Client: The target is a bacterial DNA repair protein: MTVEQRHNAAMEKFFAEHPHLLAEIQSVKPAVIEACGLTVSEYREQQRSVVFFEAARRQGLDVTELVIRLVATSPEQAQEWRLDHQRKLAEALGMDWDEYRTLNRIAD

The starting antibody Fv, numbered sequentially along each chain, is: VH: QVQLVQSGAEVKKPGASVKVSCKAFGYTFNDYIIHWVRQAPGQGLEWVGWILFDNDRTNYAQKFQGRVTMTRDTSISTAYMELSRLRSDDTAVYYCARQDIYTKYSNALAYWGQGTMVTVSS VL: DIQMTQSPSSVSASVGDRVTIACRASQSVKNRLNWYQQRPGKAPQLLIYATSNLFSGVPSRFSGSGSGTDFTLTINSLQPEDFATYYCQQNSSGRLTFGGGTKLEIK

This is the structural model for those sequences.
Amino acid sequence: MTVEQRHNAAMEKFFAEHPHLLAEIQSVKPAVIEACGLTVSEYREQQRSVVFFEAARRQGLDVTELVIRLVATSPEQAQEWRLDHQRKLAEALGMDWDEYRTLNRIAD
Amino acid sequence: QVQLVQSGAEVKKPGASVKVSCKAFGYTFNDYIIHWVRQAPGQGLEWVGWILFDNDRTNYAQKFQGRVTMTRDTSISTAYMELSRLRSDDTAVYYCARQDIYTKYSNALAYWGQGTMVTVSS
Amino acid sequence: DIQMTQSPSSVSASVGDRVTIACRASQSVKNRLNWYQQRPGKAPQLLIYATSNLFSGVPSRFSGSGSGTDFTLTINSLQPEDFATYYCQQNSSGRLTFGGGTKLEIK
């Protein structure tokens, strides 16, 4: 399951569990949205992200952790995905794993 | 596609502070890194630091340590850079740039804001 | 911090020429070297990532090579739109540095 697939699955599960939040986003009239210079699709995708990010913040979680909690099927898979994300960040930043772990206080 | 839009030009006196914003449009998921890079008139590019948009961890160039603060607000997809105790040699265009970590170009700054001119003069 | 030295600082060339720009790191950056083009009054744009990979939409007349400490950007058959300043940039150890830039002027 790619990171993009995990994010999409998490968004689907979250709004399935909170249909009133999705309904609020969809209730904004297209003419109002287009007056702001956005397509309806752009506005709704942006607002889904905003609501999801706020849900993570209210729980004291970064967004990646909320995604993992929603989609991972076992504690072992969740931990594998947490470490994979952190290793990808270390790689992107050009840090060896020990430097990255120290900066971010990650225990192996 | 991905677009970074920065706040407008600023004129400041020495000793003041400035806060520049950088709003992301397009792909809004929090798995990217925002860098700040400045360019004094007629000079090259100078890296200021980065912030992890997901969890607000930061790393600053040594030159700016103690004077720069980078923050973000995930609810509006916006990153900020605040530079304090300004001097005339802080006069520069300040760019934000985005590094996406799940792409084949993940080690590079693929998307840049338009720049914010900060002028420090007495 | 890793120092990046670009040479030459400027170059004048004619349309159709081959231009080579060098970038040297003070210590190994492996293949973590990127190239940017900045046209006058514009933000930098990514040209080449990880030494030799062309970013999307970049013409094939651009190429990059090198490893470790010594890197080269080559422009084959120079075009008028290539008038710009070029920067190398390393991305090692969580801290970035740019070369001093090479201004390319078309005669």

Consultant: All structures and binding changes here are computed predictions, not laboratory measurements.

Client: The first mutant combines heavy D54I, N55F and Y102L with light S92T. Heavy D54 hydrogen-bonds to target V63 and T64, and heavy Y102 to target H85; the other two only graze the target. What happens?

Consultant: Predicted binding is sharply reduced. No reliable pose emerges, so the lost hydrogen bonds are only a possible cause. The starting design remains the parent.

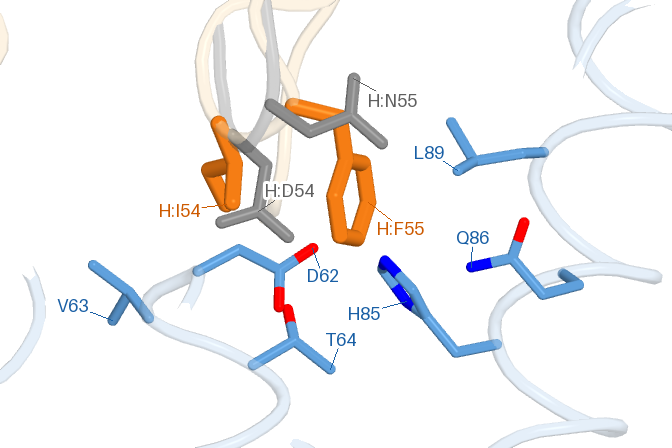
Heavy D54I and N55F are overlaid on the parent's pose, with old side chains gray, new ones orange and target residues, including D62, V63 and T64, blue. Only one of the repeated predictions is pictured each time, with dashes for its possible hydrogen bonds; some don't hold up in repeat predictions, and the text doesn't count them.

Client: What about heavy L52M, Q99F and Y102H with light G94F? The original residues contact target L89, A92, H85 and L93, respectively.

Consultant: Computed binding goes down steeply, leaving no trustworthy pose. Phenylalanine may crowd the target backbone around A92, but no single mutation can be blamed.

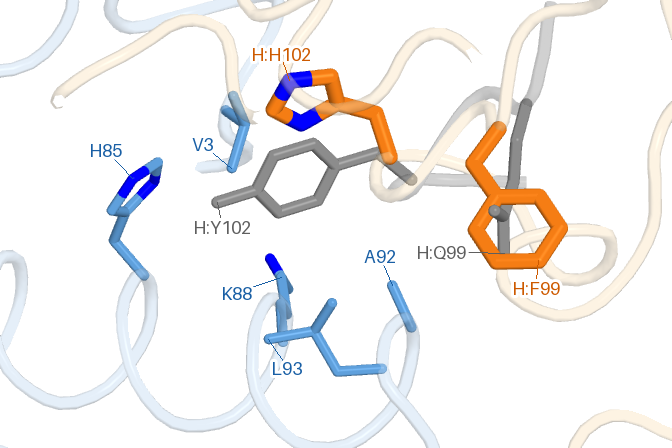
Heavy Y102H and Q99F are shown with target H85, K88 and A92.

Client: Next come heavy D31E, W50L and S106A with light G94R. Heavy W50 and light G94 contact target L93, while heavy D31 and S106 hardly reach the target.

Consultant: Predicted binding is essentially unchanged, so the parent stays. Heavy E31 hydrogen-bonds to target T64. Light R94 keeps the backbone bond and lies against target L93 and M95, perhaps offsetting the lost tryptophan packing.

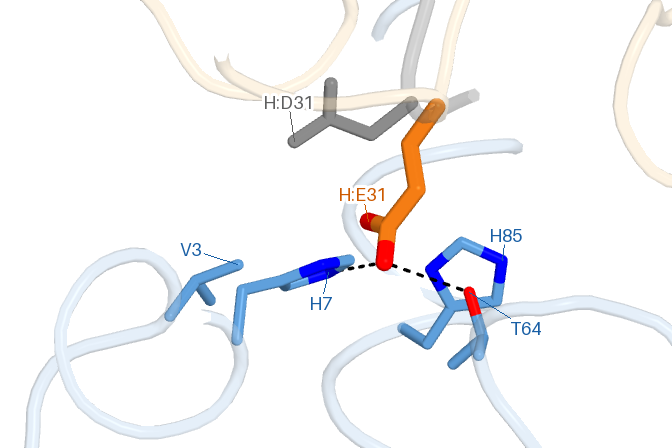
Heavy D31E is shown with target T64 and H85.

Client: And heavy D31N, D54Y and R57N with light R32F? Heavy D54 bonds to target V63 and T64, light R32 bonds to the backbone of target E91 and A92, and the others are peripheral.

Consultant: Computed binding holds level. Heavy Y54 trades its hydrogen bonds for packing against target D62 and H85, while heavy N31 and N107 bond to target T64 and A92, possibly compensating.

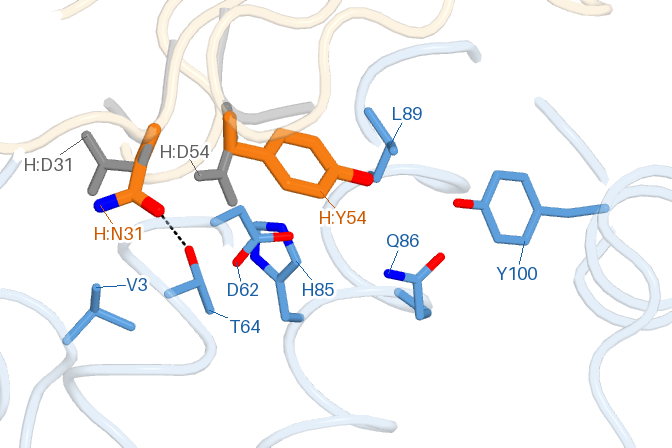
Heavy D54Y and D31N appear with target D62, T64 and H85.

Client: Take heavy L52W, D54W, Q99F and S106F. The first two positions meet target L89 and T64; heavy Q99 bonds to target A92, which heavy S106 brushes.

Consultant: The modelled interface deteriorates badly, with no dependable pose. The added bulk probably cannot fit. Heavy Q99F recurs in a large loss, though again alongside other mutations.

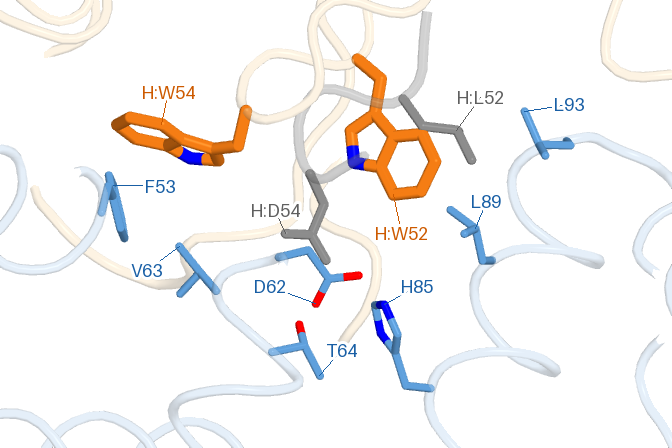
Heavy D54W and L52W appear with target D62, T64 and L89.

Client: How about heavy N30R, D54N and S106R with light S93N? Heavy N30 rests on target F53 and V63, heavy D54 and S106 sit as before, and light S93 bonds to target G94.

Consultant: Predicted binding is far weaker. Without a credible pose the cause is uncertain, but the long, charged arginines may be hard to accommodate.

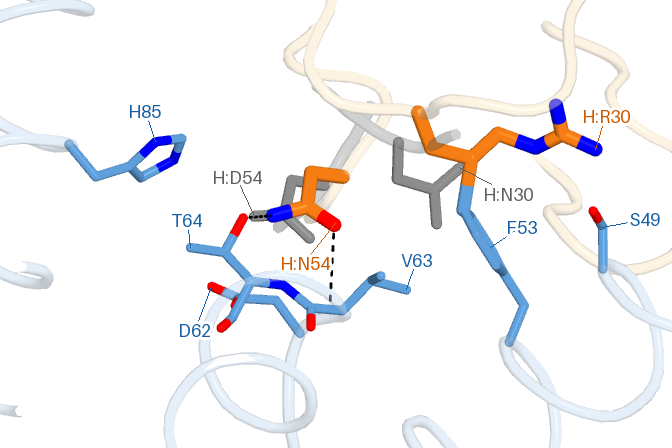
Heavy D54N and N30R are drawn with target F53, D62 and V63.

Client: What does light S93G do alone? The serine's backbone hydrogen-bonds to that of target G94.

Consultant: It is expected neither to help nor to hurt. The bond persists, presumably because it needs no side chain.

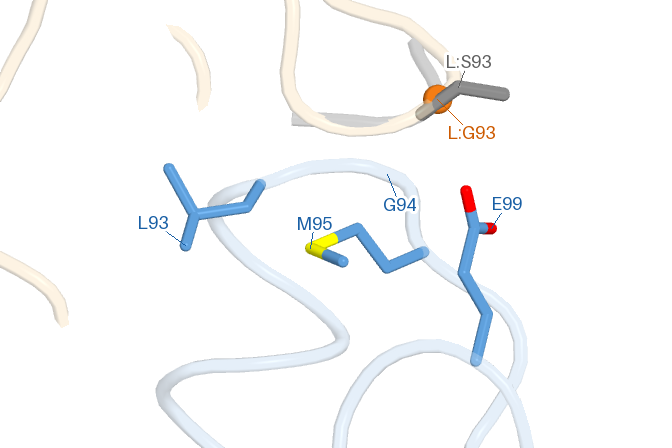
Light S93G is drawn with target L93, G94 and E99.

Client: And light R32M? The arginine bonds to the backbone of target E91 and A92 and leans on target G94.

Consultant: Predicted binding stays about the same. Methionine still covers target G94, and heavy N107 picks up a bond to target A92, so the arginine's bonds seem replaceable.

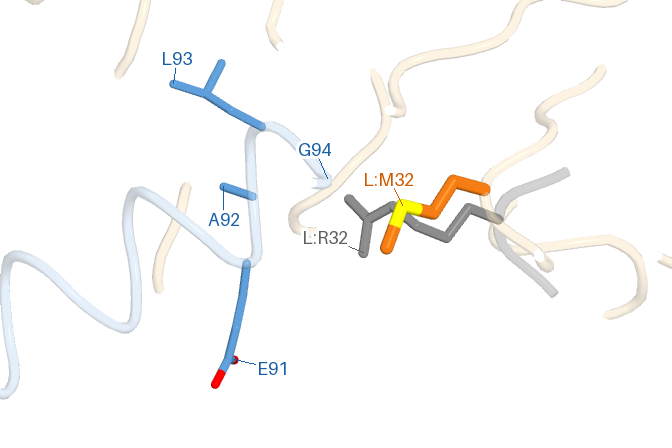
Light R32M is shown with target E91, A92 and G94.

Client: Light N91L replaces an asparagine that hydrogen-bonds to the backbone of target A92. How does it fare?

Consultant: Predicted binding is improved, and this mutant becomes the parent. Light L91 packs against target L93, heavy N107 bonds to target A92, and light R32 shifts its backbone bonding to target G94. The likely gain is hydrophobic contact while the target backbone keeps a polar partner.

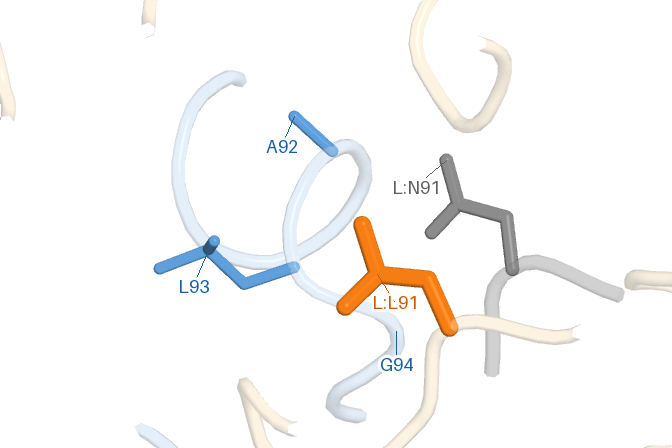
Light N91L appears with target A92, L93 and G94.

Client: Now heavy N30L, D31E, N55S and I101V. In this parent, heavy N30 touches target V63, heavy D31 bonds to target T64, heavy N55 skims target D62, and heavy I101 meets target L89 and A92.

Consultant: Computed binding goes up, and all four carry forward. Heavy L30 reaches target V3, heavy E31 lies against target H85, and heavy V101 adds target K88. Heavy F29 moves from target V3 to S49 and F53. Better packing across these helices may explain it, though the credit cannot be divided.

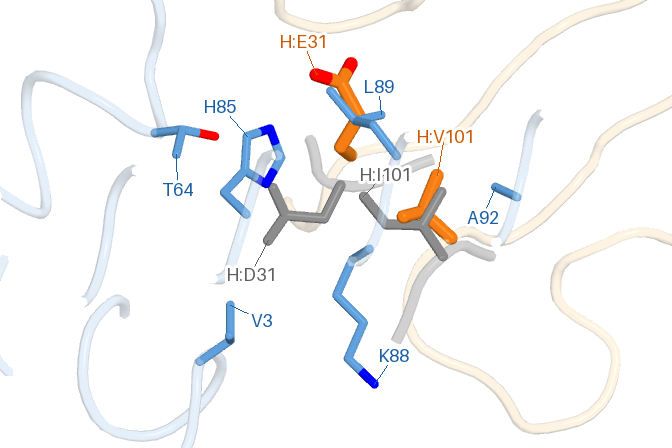
Heavy I101V and D31E are shown with target H85, K88, L89 and A92.

Client: Consider heavy L30I and N107L with light R32G and S92D. The heavy residues contact target V3 and A92. Light R32 now engages target G94 and D96, while light S92 is marginal.

Consultant: There is little change in predicted binding, and the parent is kept. Heavy I30 and light G32 make no lasting contact, and heavy L107 packs against target A92 instead of bonding. The contacts don't explain why these losses are tolerated.

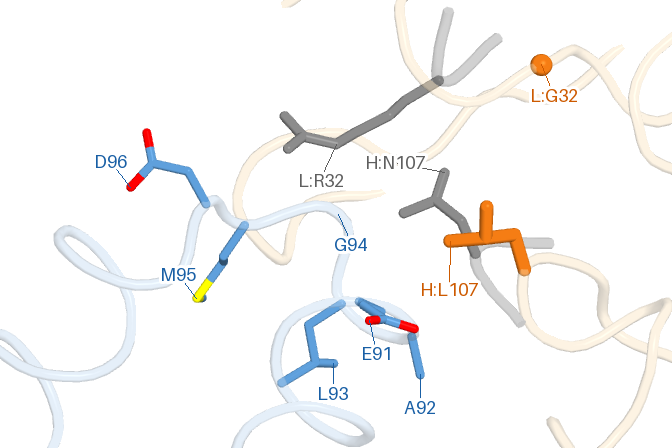
Heavy N107L and light R32G appear with target A92, G94 and D96.

Client: What of heavy F29D and Y102F with light R32S and S92H? Heavy F29 sits against target H7, S49 and F53, heavy Y102 bonds to target H85, and the light residues are as just described.

Consultant: This combination is expected to hurt. Heavy D29 gains hydrogen bonds to target H7 and S49, heavy F102 loses its bond, and light S32 disengages. Since both light positions have tolerated changes, I suspect the cost of burying a charge at heavy 29, though it isn't isolated.

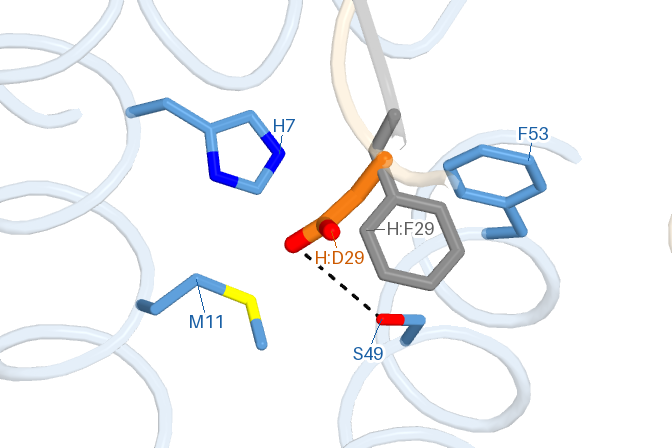
Heavy F29D is drawn with target H7, S49 and F53.

Client: And heavy R57K with Q99N? The arginine hydrogen-bonds to target Y100, the glutamine to the backbone of target A92.

Consultant: Computed binding is effectively unchanged. Lysine loses the bond to target Y100, but asparagine keeps the backbone bond, suggesting that a shorter amide suffices.

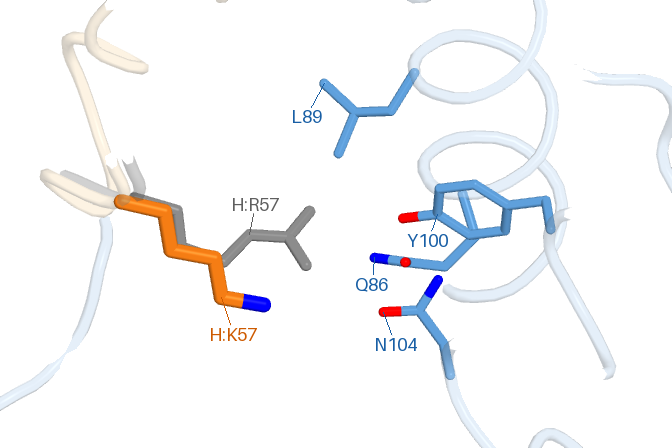
Heavy R57K is shown with target Y100 and N104.

Client: Next are heavy L52I and F53Y. Heavy L52 rests on target L89, and heavy F53 has no consistent partner.

Consultant: The modelled interface improves, making this the parent. Heavy Y53 packs against the target's own F53, while heavy I52 eases away from target L89. The aromatic contact is a plausible cause, but neither mutation appears alone.

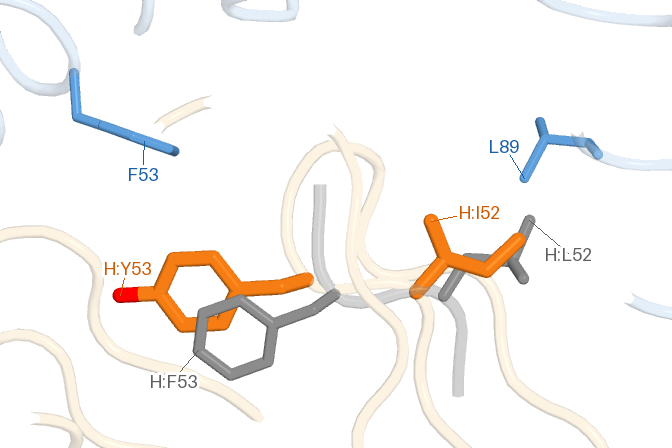
Heavy L52I and F53Y appear with target F53 and L89.

Client: How about heavy L30I, D54E and Y102D with light S93I? Heavy L30 touches target V3 and H7, heavy D54 bonds to target V63 and T64, and heavy Y102 meets target V3, H85 and K88. Light S93 bonds to target L93, G94 and E99.

Consultant: Predicted binding is much the same. Heavy E54 and light I93 preserve the backbone bonds, while heavy I30 loses contact. Heavy D102 forms a salt bridge with target K88, which may make up for the missing ring.

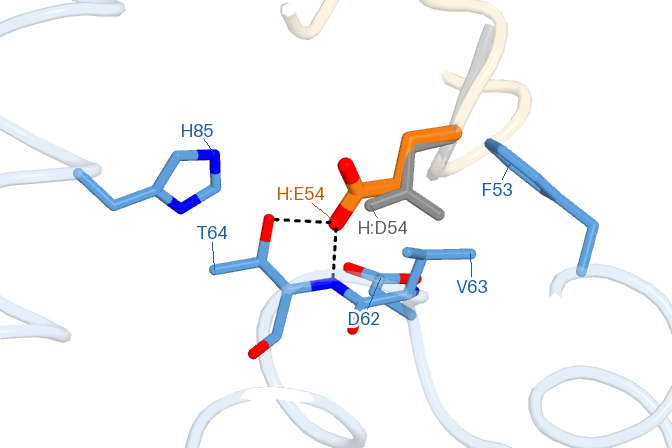
Heavy D54E is drawn with target D62, V63 and T64.

Client: Light K30R changes a lysine salt-bridged to target D96. What follows?

Consultant: Computed binding holds steady. Arginine keeps the bridge, so either positive side chain seems to serve.

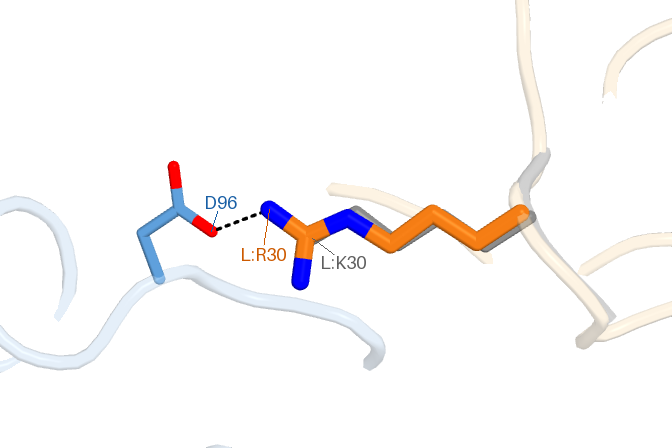
Light K30R is shown with target D96.

Client: And heavy Y27R, where the tyrosine lies against target E45?

Consultant: Predicted binding is about unchanged. Arginine finds no stable partner despite the nearby glutamate, suggesting this contact contributes little.

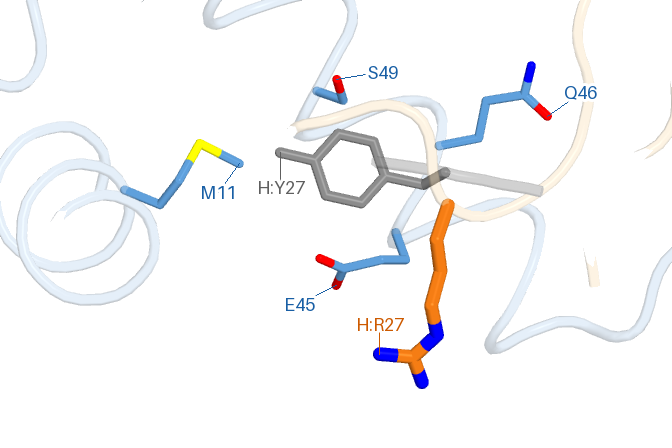
Heavy Y27R appears with target M11, E45 and Q46.

Client: Which design comes out best overall?

Consultant: The parent carrying light N91L and heavy N30L, D31E, L52I, F53Y, N55S and I101V. Its predicted binding is far stronger than the starting design's, and its interface is confidently modelled: VH: QVQLVQSGAEVKKPGASVKVSCKAFGYTFLEYIIHWVRQAPGQGLEWVGWIIYDSDRTNYAQKFQGRVTMTRDTSISTAYMELSRLRSDDTAVYYCARQDVYTKYSNALAYWGQGTMVTVSS VL: DIQMTQSPSSVSASVGDRVTIACRASQSVKNRLNWYQQRPGKAPQLLIYATSNLFSGVPSRFSGSGSGTDFTLTINSLQPEDFATYYCQQLSSGRLTFGGGTKLEIK

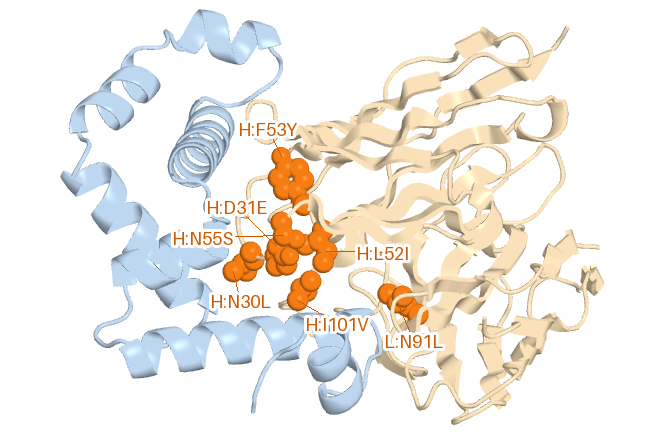
The final complex shows the target in pale blue and the binder in pale orange, with side chains changed from the start as orange spheres.

Client: So what does this target want from a binder?

Consultant: The predictions favor hydrophobic cover for target L93, from light L91 and heavy I33 and W50, with compact heavy V101 against target K88, L89 and A92. The target backbone from A92 to G94 takes hydrogen bonds from the amides of heavy Q99 and N107 and the backbone of light 93 and 94.

They also favor nonpolar or aromatic residues at heavy 29, 30 and 53, facing target V3, H7, M11 and F53. Either acid at heavy 54 can bond to target V63 and T64, tyrosine or aspartate at heavy 102 can engage target K88, and a positive residue at light 30 pairs with target D96.

Avoid bulk at heavy 99 and 106, and charge at heavy 29 and 30, bearing in mind that these warnings come only from combined mutations.